Substitutions in an antibody Fv against a JAB1/MPN/MOV34 domain protein

The target is a bacterial JAB1/MPN/MOV34 metalloenzyme domain-containing protein.

Target sequence: MFQLTRDVYAQMVGAALDAYPLEFCGLAAGPTAVGGGPGSVGRVFYPCRNDAESARVYTINAHDYMRAEADADDHDWEINCVVHSHTHSEPYPSPTDVSAAISPDWHYVIVSLKREAPEVRSYRIVDGEIVAEPLAIV

Starting Fv, numbered sequentially along each chain: VH: QVQLVQSGAEVKKPGASVKVSCKASGYTFTLYLINWVRQAPGQGLEWMGDIYPDDGGTQYDKKFQGRVTMTRDTSISTAYMELSRLRSDDTAVYYCARSKILFGLPGPLEVWGQGTTVTVSS VL: DIQMTQSPSFLSASVGDRVTITCRASQGSKHSLAWYQQKPEKAPKRLIYARRTRDSGVPSRFSGSGSGTEFTLTISSLQPEDFATYYCQQAIFSSATFGQGTKLEIK

Predicted starting complex, target first:
């Protein structure tokens, strides 16, 4: 299970809609269970520039990442979530999303805009294996 | 399962070039970076550069810029590193290693080839 | 250009000892930071990636920590097979960089 505060959830969906028809990406940070287990919470949202030139791959801007990491450290928190949108596909990790998944402790949130209502799902990606998980708003 | 197998040892004279191959298996070759790292006898690890096999895009450490060329052949899942104008201090073991991409740069090197010894001597 | 400095460069210790190796950088990133073990005439083997995540099959006596500009690898109780050379690595902004290595030898 991964948890997002209401404001972080709303910001993620809002950012996805604002960027449409382009993919957005961002990060979240908060209290983090060791190994990314139950108890991890996204409490702050960091919108990031997407440096990718392709609609199929996202690349978080390195300066935006370092700024987010520094801010999370100031709160004694960890970055625990990577979020990006799919503008035309299901809320499910692509092969490219899996190959870019560095940290097994991160929660990978996908906002799909394929349908009129946004669909939001959370995943863990461990050694290339995609594991769906419940997403709770707290 | 994921495996990188390199070409055999080479002996070269100063001024020559060497081309080392790295054949990948057990994964989708175009989705991960191939990095090249060398190690001179008794010395540490030195990152030389990487290639993204999907588009052939490369980045090189500035120490090797102008002497190194990294290429790939996606039809046989093989990456290559060519180092030109060899000097005796290019004597080293040369490794290929796979990584994910982190912010346009290589993530931690997860799978290593067995290494290729290149000896440059007169 | 980011410089990586490991300390110590050389360490002599006994089986059962606790050992800490430090890697300092002008600017560091937790998620690109990794630790490698290399035994003579062998390719390096990744032990820890993303600062603290152990690779599959790596014993729990190995742990990683750190943030900002300083990162550490700790071996809580040395075993005979742990005598090797250890390297840190990270990539940020412009390049990937290794520390110069720490040779760990039996006392």
């Amino acid at each position: 299970m991964f948890q997002l505060t209401r404001d972080v959830y709303a910001q993620m969906v809002g950012a996805a809609l604002d960027a449409y028809p382009l993919e957005f990406c961002g990060l979240a940070a908060g209290p983090t269970a060791v190994g990314g287990g139950p108890g991890s919470v996204g409490r702050v949202f960091y919108p990031c520039r997407n440096d990718a030139e392709s609609a199929r791959v996202y690349t978080i801007n390195a300066h935006d990442y370092m700024r987010a990491e520094a801010d999370a450290d100031d709160h004694d928190w960890e970055i625990n979530c990577v979020v990006h949108s799919h503008t035309h596909s299901e809320p499910y990790p692509s092969p490219t999303d899996v190959s870019a998944a560095i940290s097994p402790d991160w929660h990978y949130v996908i906002v799909s805009l394929k349908r009129e209502a946004p669909e939001v799902r959370s995943y863990r990606i461990v050694d290339g294996e995609i594991v769906a998980e419940p997403l709770a708003i707290v | 399962q994921v495996q990188l197998v390199q070409s055999g040892a080479e002996v070269k004279k100063p001024g020559a070039s060497v081309k080392v191959s790295c054949k990948a298996s057990g994964y989708t070759f175009t989705l991960y970076l191939i990095n090249w790292v060398r190690q001179a006898p008794g010395q540490g690890l030195e990152w030389m550069g990487d290639i993204y096999p999907d588009d052939g895009g490369t980045q090189y450490d500035k120490k090797f810029q102008g002497r190194v060329t990294m290429t790939r052949d996606t039809s046989i899942s093989t990456a290559y590193m060519e180092l030109s104008r060899l000097r005796s201090d290019d004597t080293a073991v040369y490794y290929c290693a796979r990584s994910k991409i982190l912010f346009g740069l290589p993530g931690p090197l997860e799978v290593w080839g067995q290494g290729t010894t290149v000896t440059v001597s007169s | 250009d980011i410089q990586m400095t490991q300390s110590p460069s050389f360490l002599s210790a006994s089986v059962g000892d606790r050992v800490t190796i430090t890697c300092r950088a002008s600017q560091g990133s937790k998620h690109s930071l990794a630790w490698y073990q290399q035994k003579p005439e062998k390719a390096p083997k990744r032990l820890i990636y993303a600062r603290r995540t152990r690779d599959s099959g790596v014993p729990s006596r190995f742990s990683g920590s750190g943030s900002g500009t300083e990162f550490t690898l700790t071996i809580s109780s040395l075993q005979p097979e742990d005598f090797a050379t250890y390297y840190c690595q990270q990539a940020i902004f412009s390049s990937a960089t290794f520390g110069q290595g720490t040779k760990l030898e039996i006392k």

All structures and effects on binding described here are computed predictions, not measurements.

1. Heavy-chain G57K, heavy-chain L105H and light-chain I92F enter the starting design together. Neither heavy-chain residue has a steady target contact beforehand, while light-chain I92 rests on target M66. The combination is predicted to be beneficial and becomes the working design. Heavy-chain H105 lies against target T59 and hydrogen-bonds to the I60 backbone, light-chain F92 meets target A62 and Y65, and heavy-chain K57 makes no lasting contact. The two new rings probably supply the gain, one through polar pairing and one through packing, but their effects are not separated.

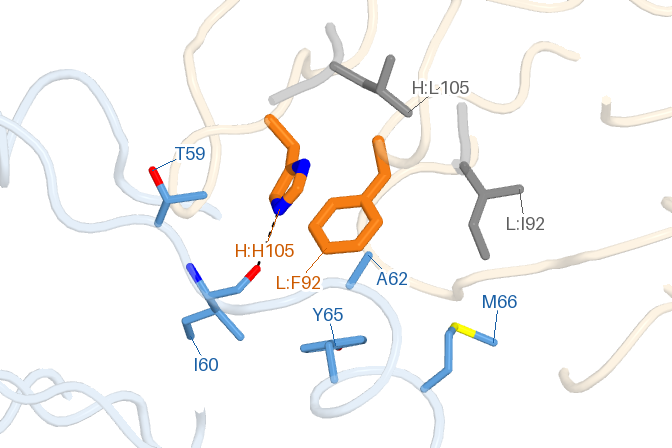
Light-chain I92F and heavy-chain L105H near target T59, I60, A62, Y65 and M66, with old side chains gray, new ones orange and target residues blue. Only one of the repeated predictions is pictured each time, with dashes for its possible hydrogen bonds; the description keeps to bonds found in a majority of the models.

2. Light-chain R52K replaces an arginine that touches target G37 and forms a salt bridge with target D105. The substitution is predicted to be neutral and is not kept. Lysine only grazes target G37 and E78, suggesting that the bridge adds little, at least while the positive charge remains.

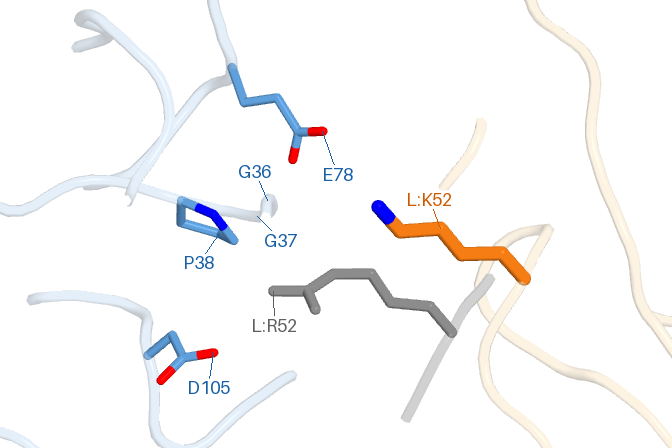
Light-chain R52K with target G37, E78 and D105.

3. Light-chain F92W enlarges the ring that lies against target A62 and Y65. The computed effect is neutral, so phenylalanine stays. Tryptophan keeps both partners. Nearby, light-chain S29 gains contact with target Y65, while light-chain K30 loses its salt bridge to target E78. A single ring seems enough to cover this patch of helix.

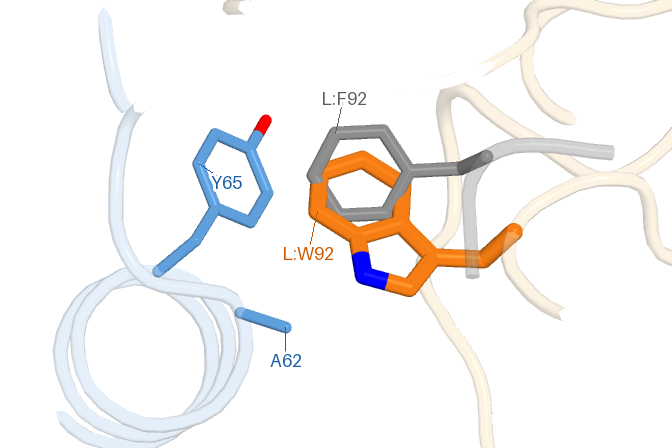
Light-chain F92W beside target A62 and Y65.

4. Light-chain A96S adds a hydroxyl to a residue with no steady target contact. Predicted binding is essentially unchanged, and alanine is retained. Serine also stays clear of the target, which probably explains the indifference. A hydrogen bond appears between light-chain S29 and target Y65 without evident benefit.

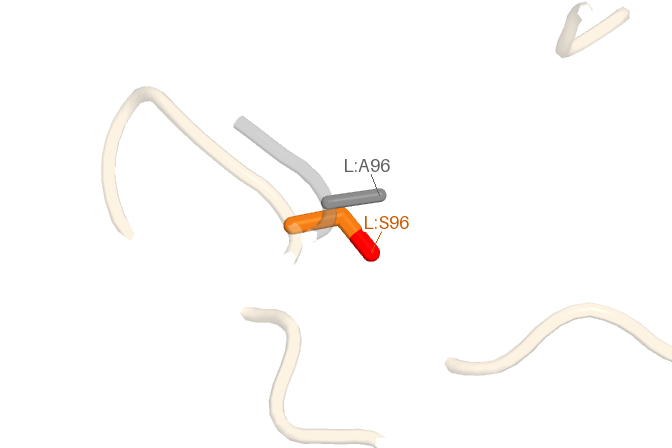
Light-chain A96S, with no target residue close enough to draw.

5. Heavy-chain F103I alters a CDR-H3 residue that nestles among target Y58, I60, V82, I102 and W106 and shares a backbone-to-backbone hydrogen bond with I60. This is predicted to be neutral, and the working design stands. Isoleucine preserves the bond and contacts target Y58, I60 and Y65. The site apparently accepts a smaller hydrophobic side chain and does not require a ring.

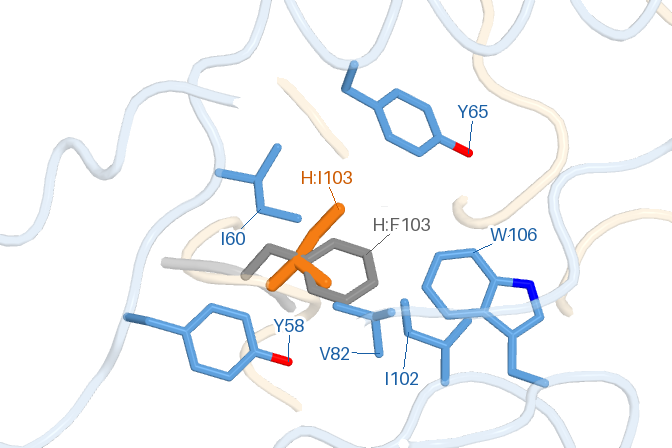
Heavy-chain F103I among target Y58, I60, Y65, V82, I102 and W106.

6. Light-chain S29L replaces a serine that only brushes target Y65, M66 and E69. The substitution is computed to be neither favorable nor unfavorable and is dropped. Leucine settles against target Y65, but light-chain F92 loses touch with target A62, so one contact may simply be traded for another.

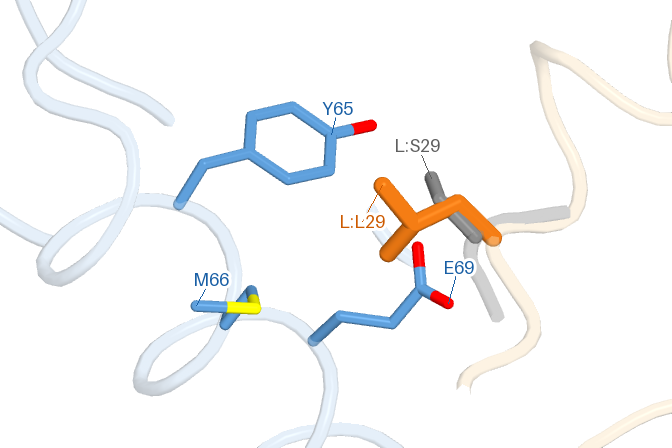
Light-chain S29L near target Y65, M66 and E69.

7. Heavy-chain K100T shortens a residue that leans on target S99 and hydrogen-bonds to the backbone of target A101. The prediction is neutral, and lysine remains. Threonine scarcely reaches either partner. Meanwhile heavy-chain L31 gains a backbone hydrogen bond to target S99 and light-chain H31 meets target W106, which may offset the loss.

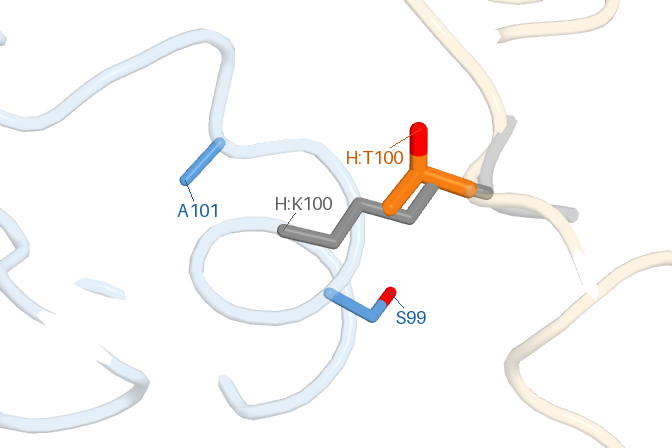
Heavy-chain K100T with target S99 and A101.

8. Heavy-chain Y32F removes the hydroxyl from a ring resting on target S99. It is predicted to be neutral and is not carried forward. Phenylalanine makes the same contact, so the hydroxyl appears dispensable. The hydrogen bond from heavy-chain K100 to target A101 disappears at no apparent cost.

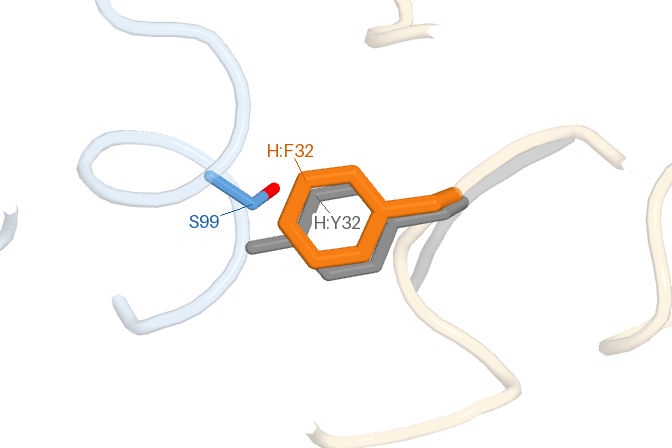
Heavy-chain Y32F beside target S99.

9. This trial combines light-chain A91F with two reversions, heavy-chain H105L and light-chain F92I. Beforehand, the alanine has no steady target contact, the histidine engages target T59 and the I60 backbone, and the phenylalanine covers target A62 and Y65. The set is predicted to be deleterious and is discarded. Heavy-chain L105 and light-chain F91 make no lasting contact, and light-chain I92 returns to target M66. Losing the interactions gained in trial 1 is the likely cause, although a penalty from light-chain A91F cannot be excluded.

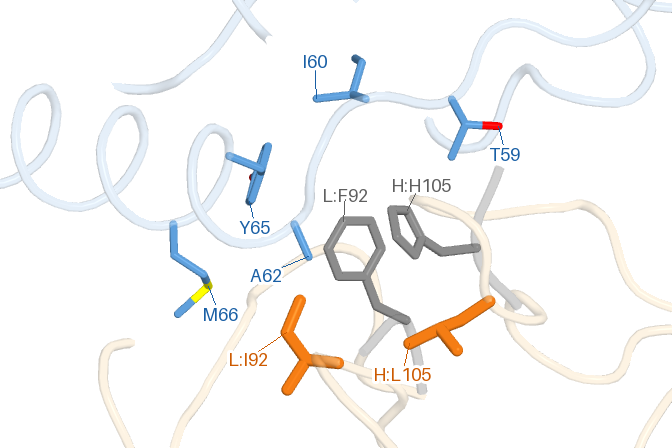
Light-chain F92I and heavy-chain H105L near target T59, I60, A62, Y65 and M66.

10. Heavy-chain F103R puts a charged side chain in place of the ring contacting target Y58, I60, V82, I102 and W106. The result is computed to be unfavorable, leaving the working design as it is. Arginine keeps the backbone bond to target I60, hydrogen-bonds to Y58 and forms a salt bridge with D97, but gives up V82, I102 and W106. Light-chain K30 also loses its backbone bond to target E69. Isoleucine sheds the same three hydrophobic partners without penalty, so the likelier problem is the cost of stripping water from a charge in a largely nonpolar site.

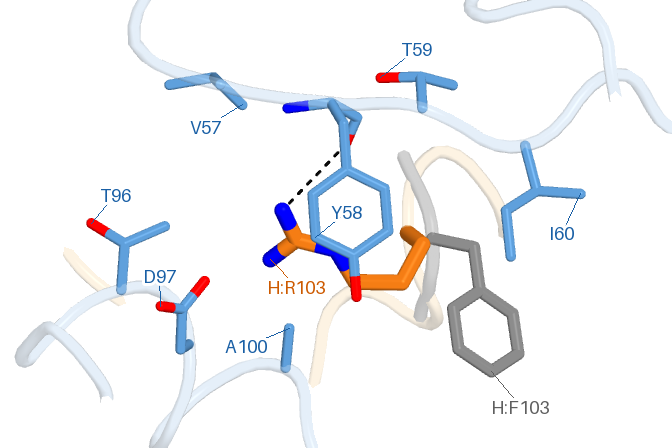
Heavy-chain F103R with target Y58, I60, D97 and A100.

11. Heavy-chain L102I moves the branch point of a side chain touching target A100 and I102. The substitution is predicted to be beneficial and joins the working design. The new isoleucine contacts only target I102, so the contacts do not explain the gain. Branching nearer the backbone might help set the shape of CDR-H3.

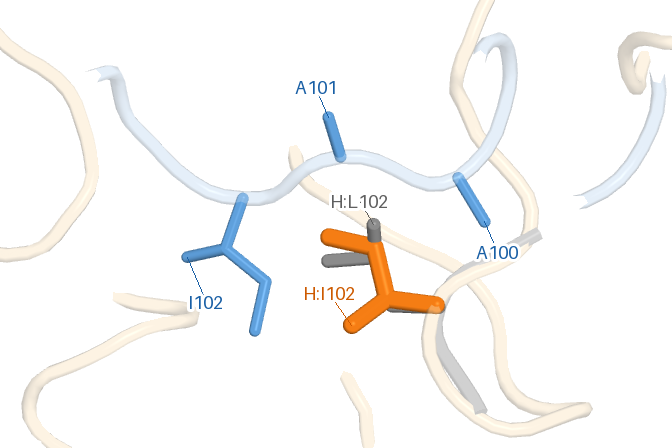
Heavy-chain L102I near target A100, A101 and I102.

12. Light-chain H31I replaces a CDR-L1 histidine that hydrogen-bonds to target Y65 and lies against both Y65 and I102. This is computed to be favorable and is kept. Isoleucine forfeits the hydrogen bond but touches target Y65, I102 and W106, a cluster that plausibly suits a fully nonpolar partner. A salt bridge also appears between heavy-chain D54 and target R56 and may contribute.

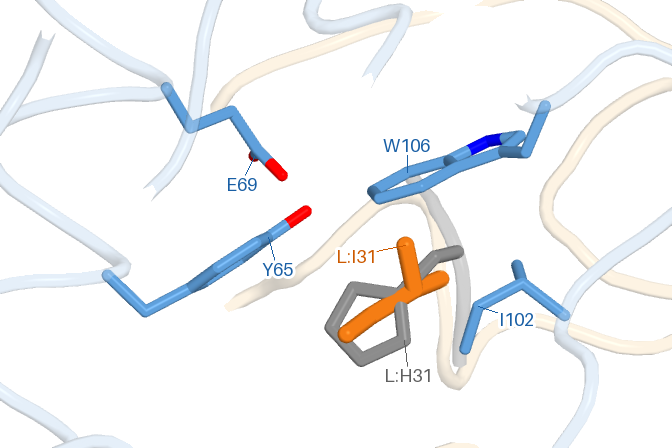
Light-chain H31I with target Y65, E69, I102 and W106.

13. Heavy-chain L31F introduces a ring where leucine meets target P95 and S99. Its predicted effect is neutral, so leucine stays. Phenylalanine has the same two partners, and its extra bulk seems to find nothing more to cover.

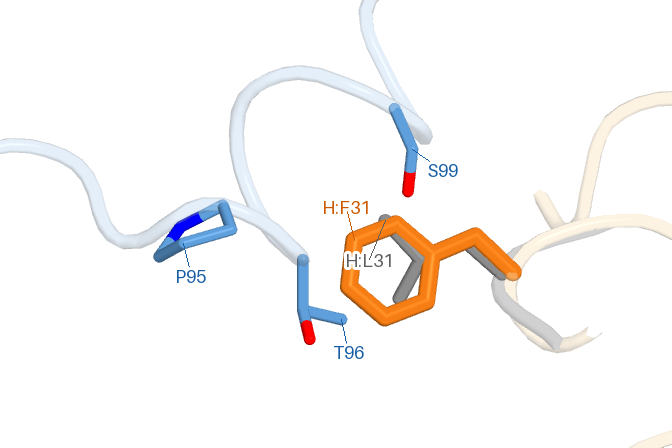
Heavy-chain L31F beside target P95, T96 and S99.

14. Heavy-chain F103L replaces a ring that now contacts target L27, Y58, I60, Y65, V82, I102 and W106. Predicted to be beneficial, the substitution enters the working design. Leucine retains the backbone bond to target I60 and all those partners except L27 and Y58, while light-chain T53 loses contact with target S103. Leucine may fit the hydrophobic site with less crowding than phenylalanine while reaching more of it than isoleucine. The comparison is imperfect, because the isoleucine trial uses an earlier working design.

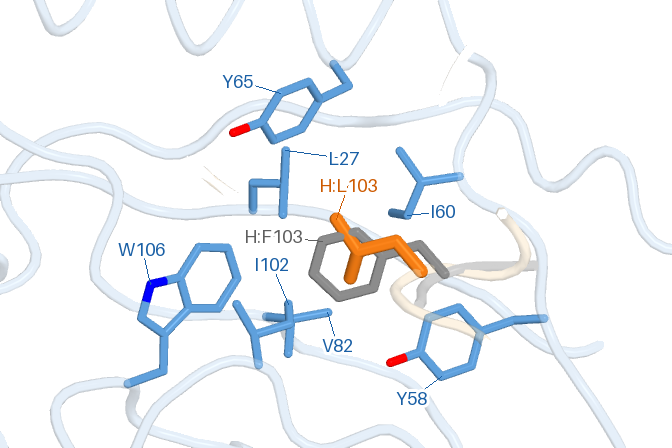
Heavy-chain F103L among target L27, Y58, I60, Y65, V82, I102 and W106.

15. Heavy-chain K100Q removes the charge from a residue that hydrogen-bonds to the backbone of target A101. The change is computed to be neutral and is not adopted. Glutamine bonds to the backbones of both target S99 and A101. Together with the threonine trial, this suggests that neither charge nor hydrogen bonding matters much here.

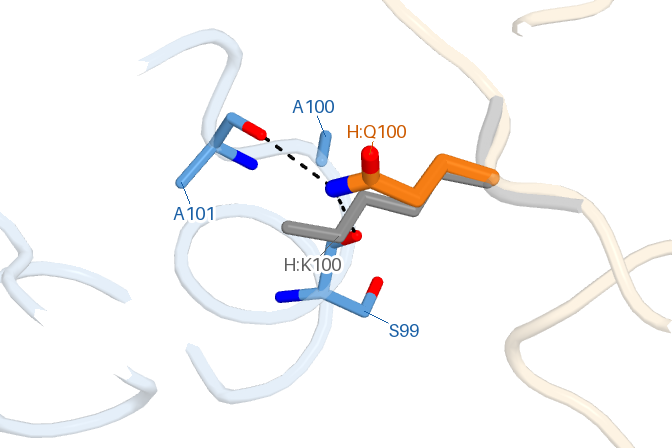
Heavy-chain K100Q with target S99, A100 and A101.

16. Light-chain R51L replaces an arginine that forms a salt bridge with target E78. The substitution is predicted to be neutral, and arginine is retained. Leucine has no steady target contact, but light-chain R52 takes over the bridge to target E78 and releases its hydrogen bond to the G35 backbone. The neighboring arginine probably compensates.

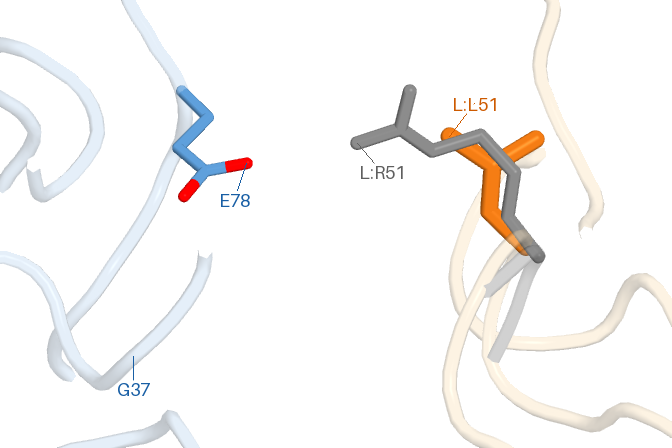
Light-chain R51L near target G37 and E78.

The best design is the working design from trial 14. It carries heavy-chain G57K, L102I, F103L and L105H with light-chain H31I and I92F. It is computed to be far more favorable than the start, and its interface is predicted with confidence.

Final Fv: VH: QVQLVQSGAEVKKPGASVKVSCKASGYTFTLYLINWVRQAPGQGLEWMGDIYPDDGKTQYDKKFQGRVTMTRDTSISTAYMELSRLRSDDTAVYYCARSKIILGHPGPLEVWGQGTTVTVSS VL: DIQMTQSPSFLSASVGDRVTITCRASQGSKISLAWYQQKPEKAPKRLIYARRTRDSGVPSRFSGSGSGTEFTLTISSLQPEDFATYYCQQAFFSSATFGQGTKLEIK

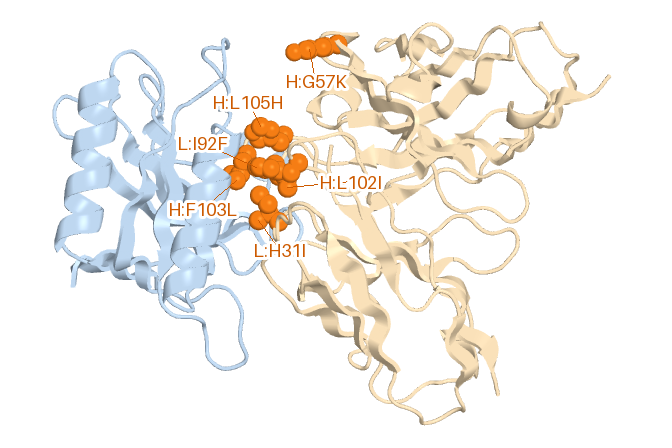
The final complex, with the target pale blue, the binder pale orange and side chains that differ from the start as orange spheres.

Against this target, the predictions favor branched nonpolar side chains on the hydrophobic surface formed by target I60, Y65, V82, I102 and W106. Leucine at heavy-chain 103 and isoleucine at heavy-chain 102 and light-chain 31 each have support from a single substitution. The favored designs also hydrogen-bond to the target I60 backbone through the backbone of heavy-chain 103 and a histidine at heavy-chain 105, and place an aromatic ring at light-chain 92 against target Y65. The advantage of those two rings is seen only in combined substitutions.

Basic residues at light-chain 30 and 51 complement the acidic target residues D73 and E78 in the model, although individual bridges to E78 appear replaceable. Extra bulk at heavy-chain 31 or light-chain 29, tryptophan at light-chain 92 and an added hydrogen bond at heavy-chain 100 bring no predicted gain. The predictions argue against arginine at heavy-chain 103, despite its new polar contacts, and probably against giving up the heavy-chain 105 and light-chain 92 rings together.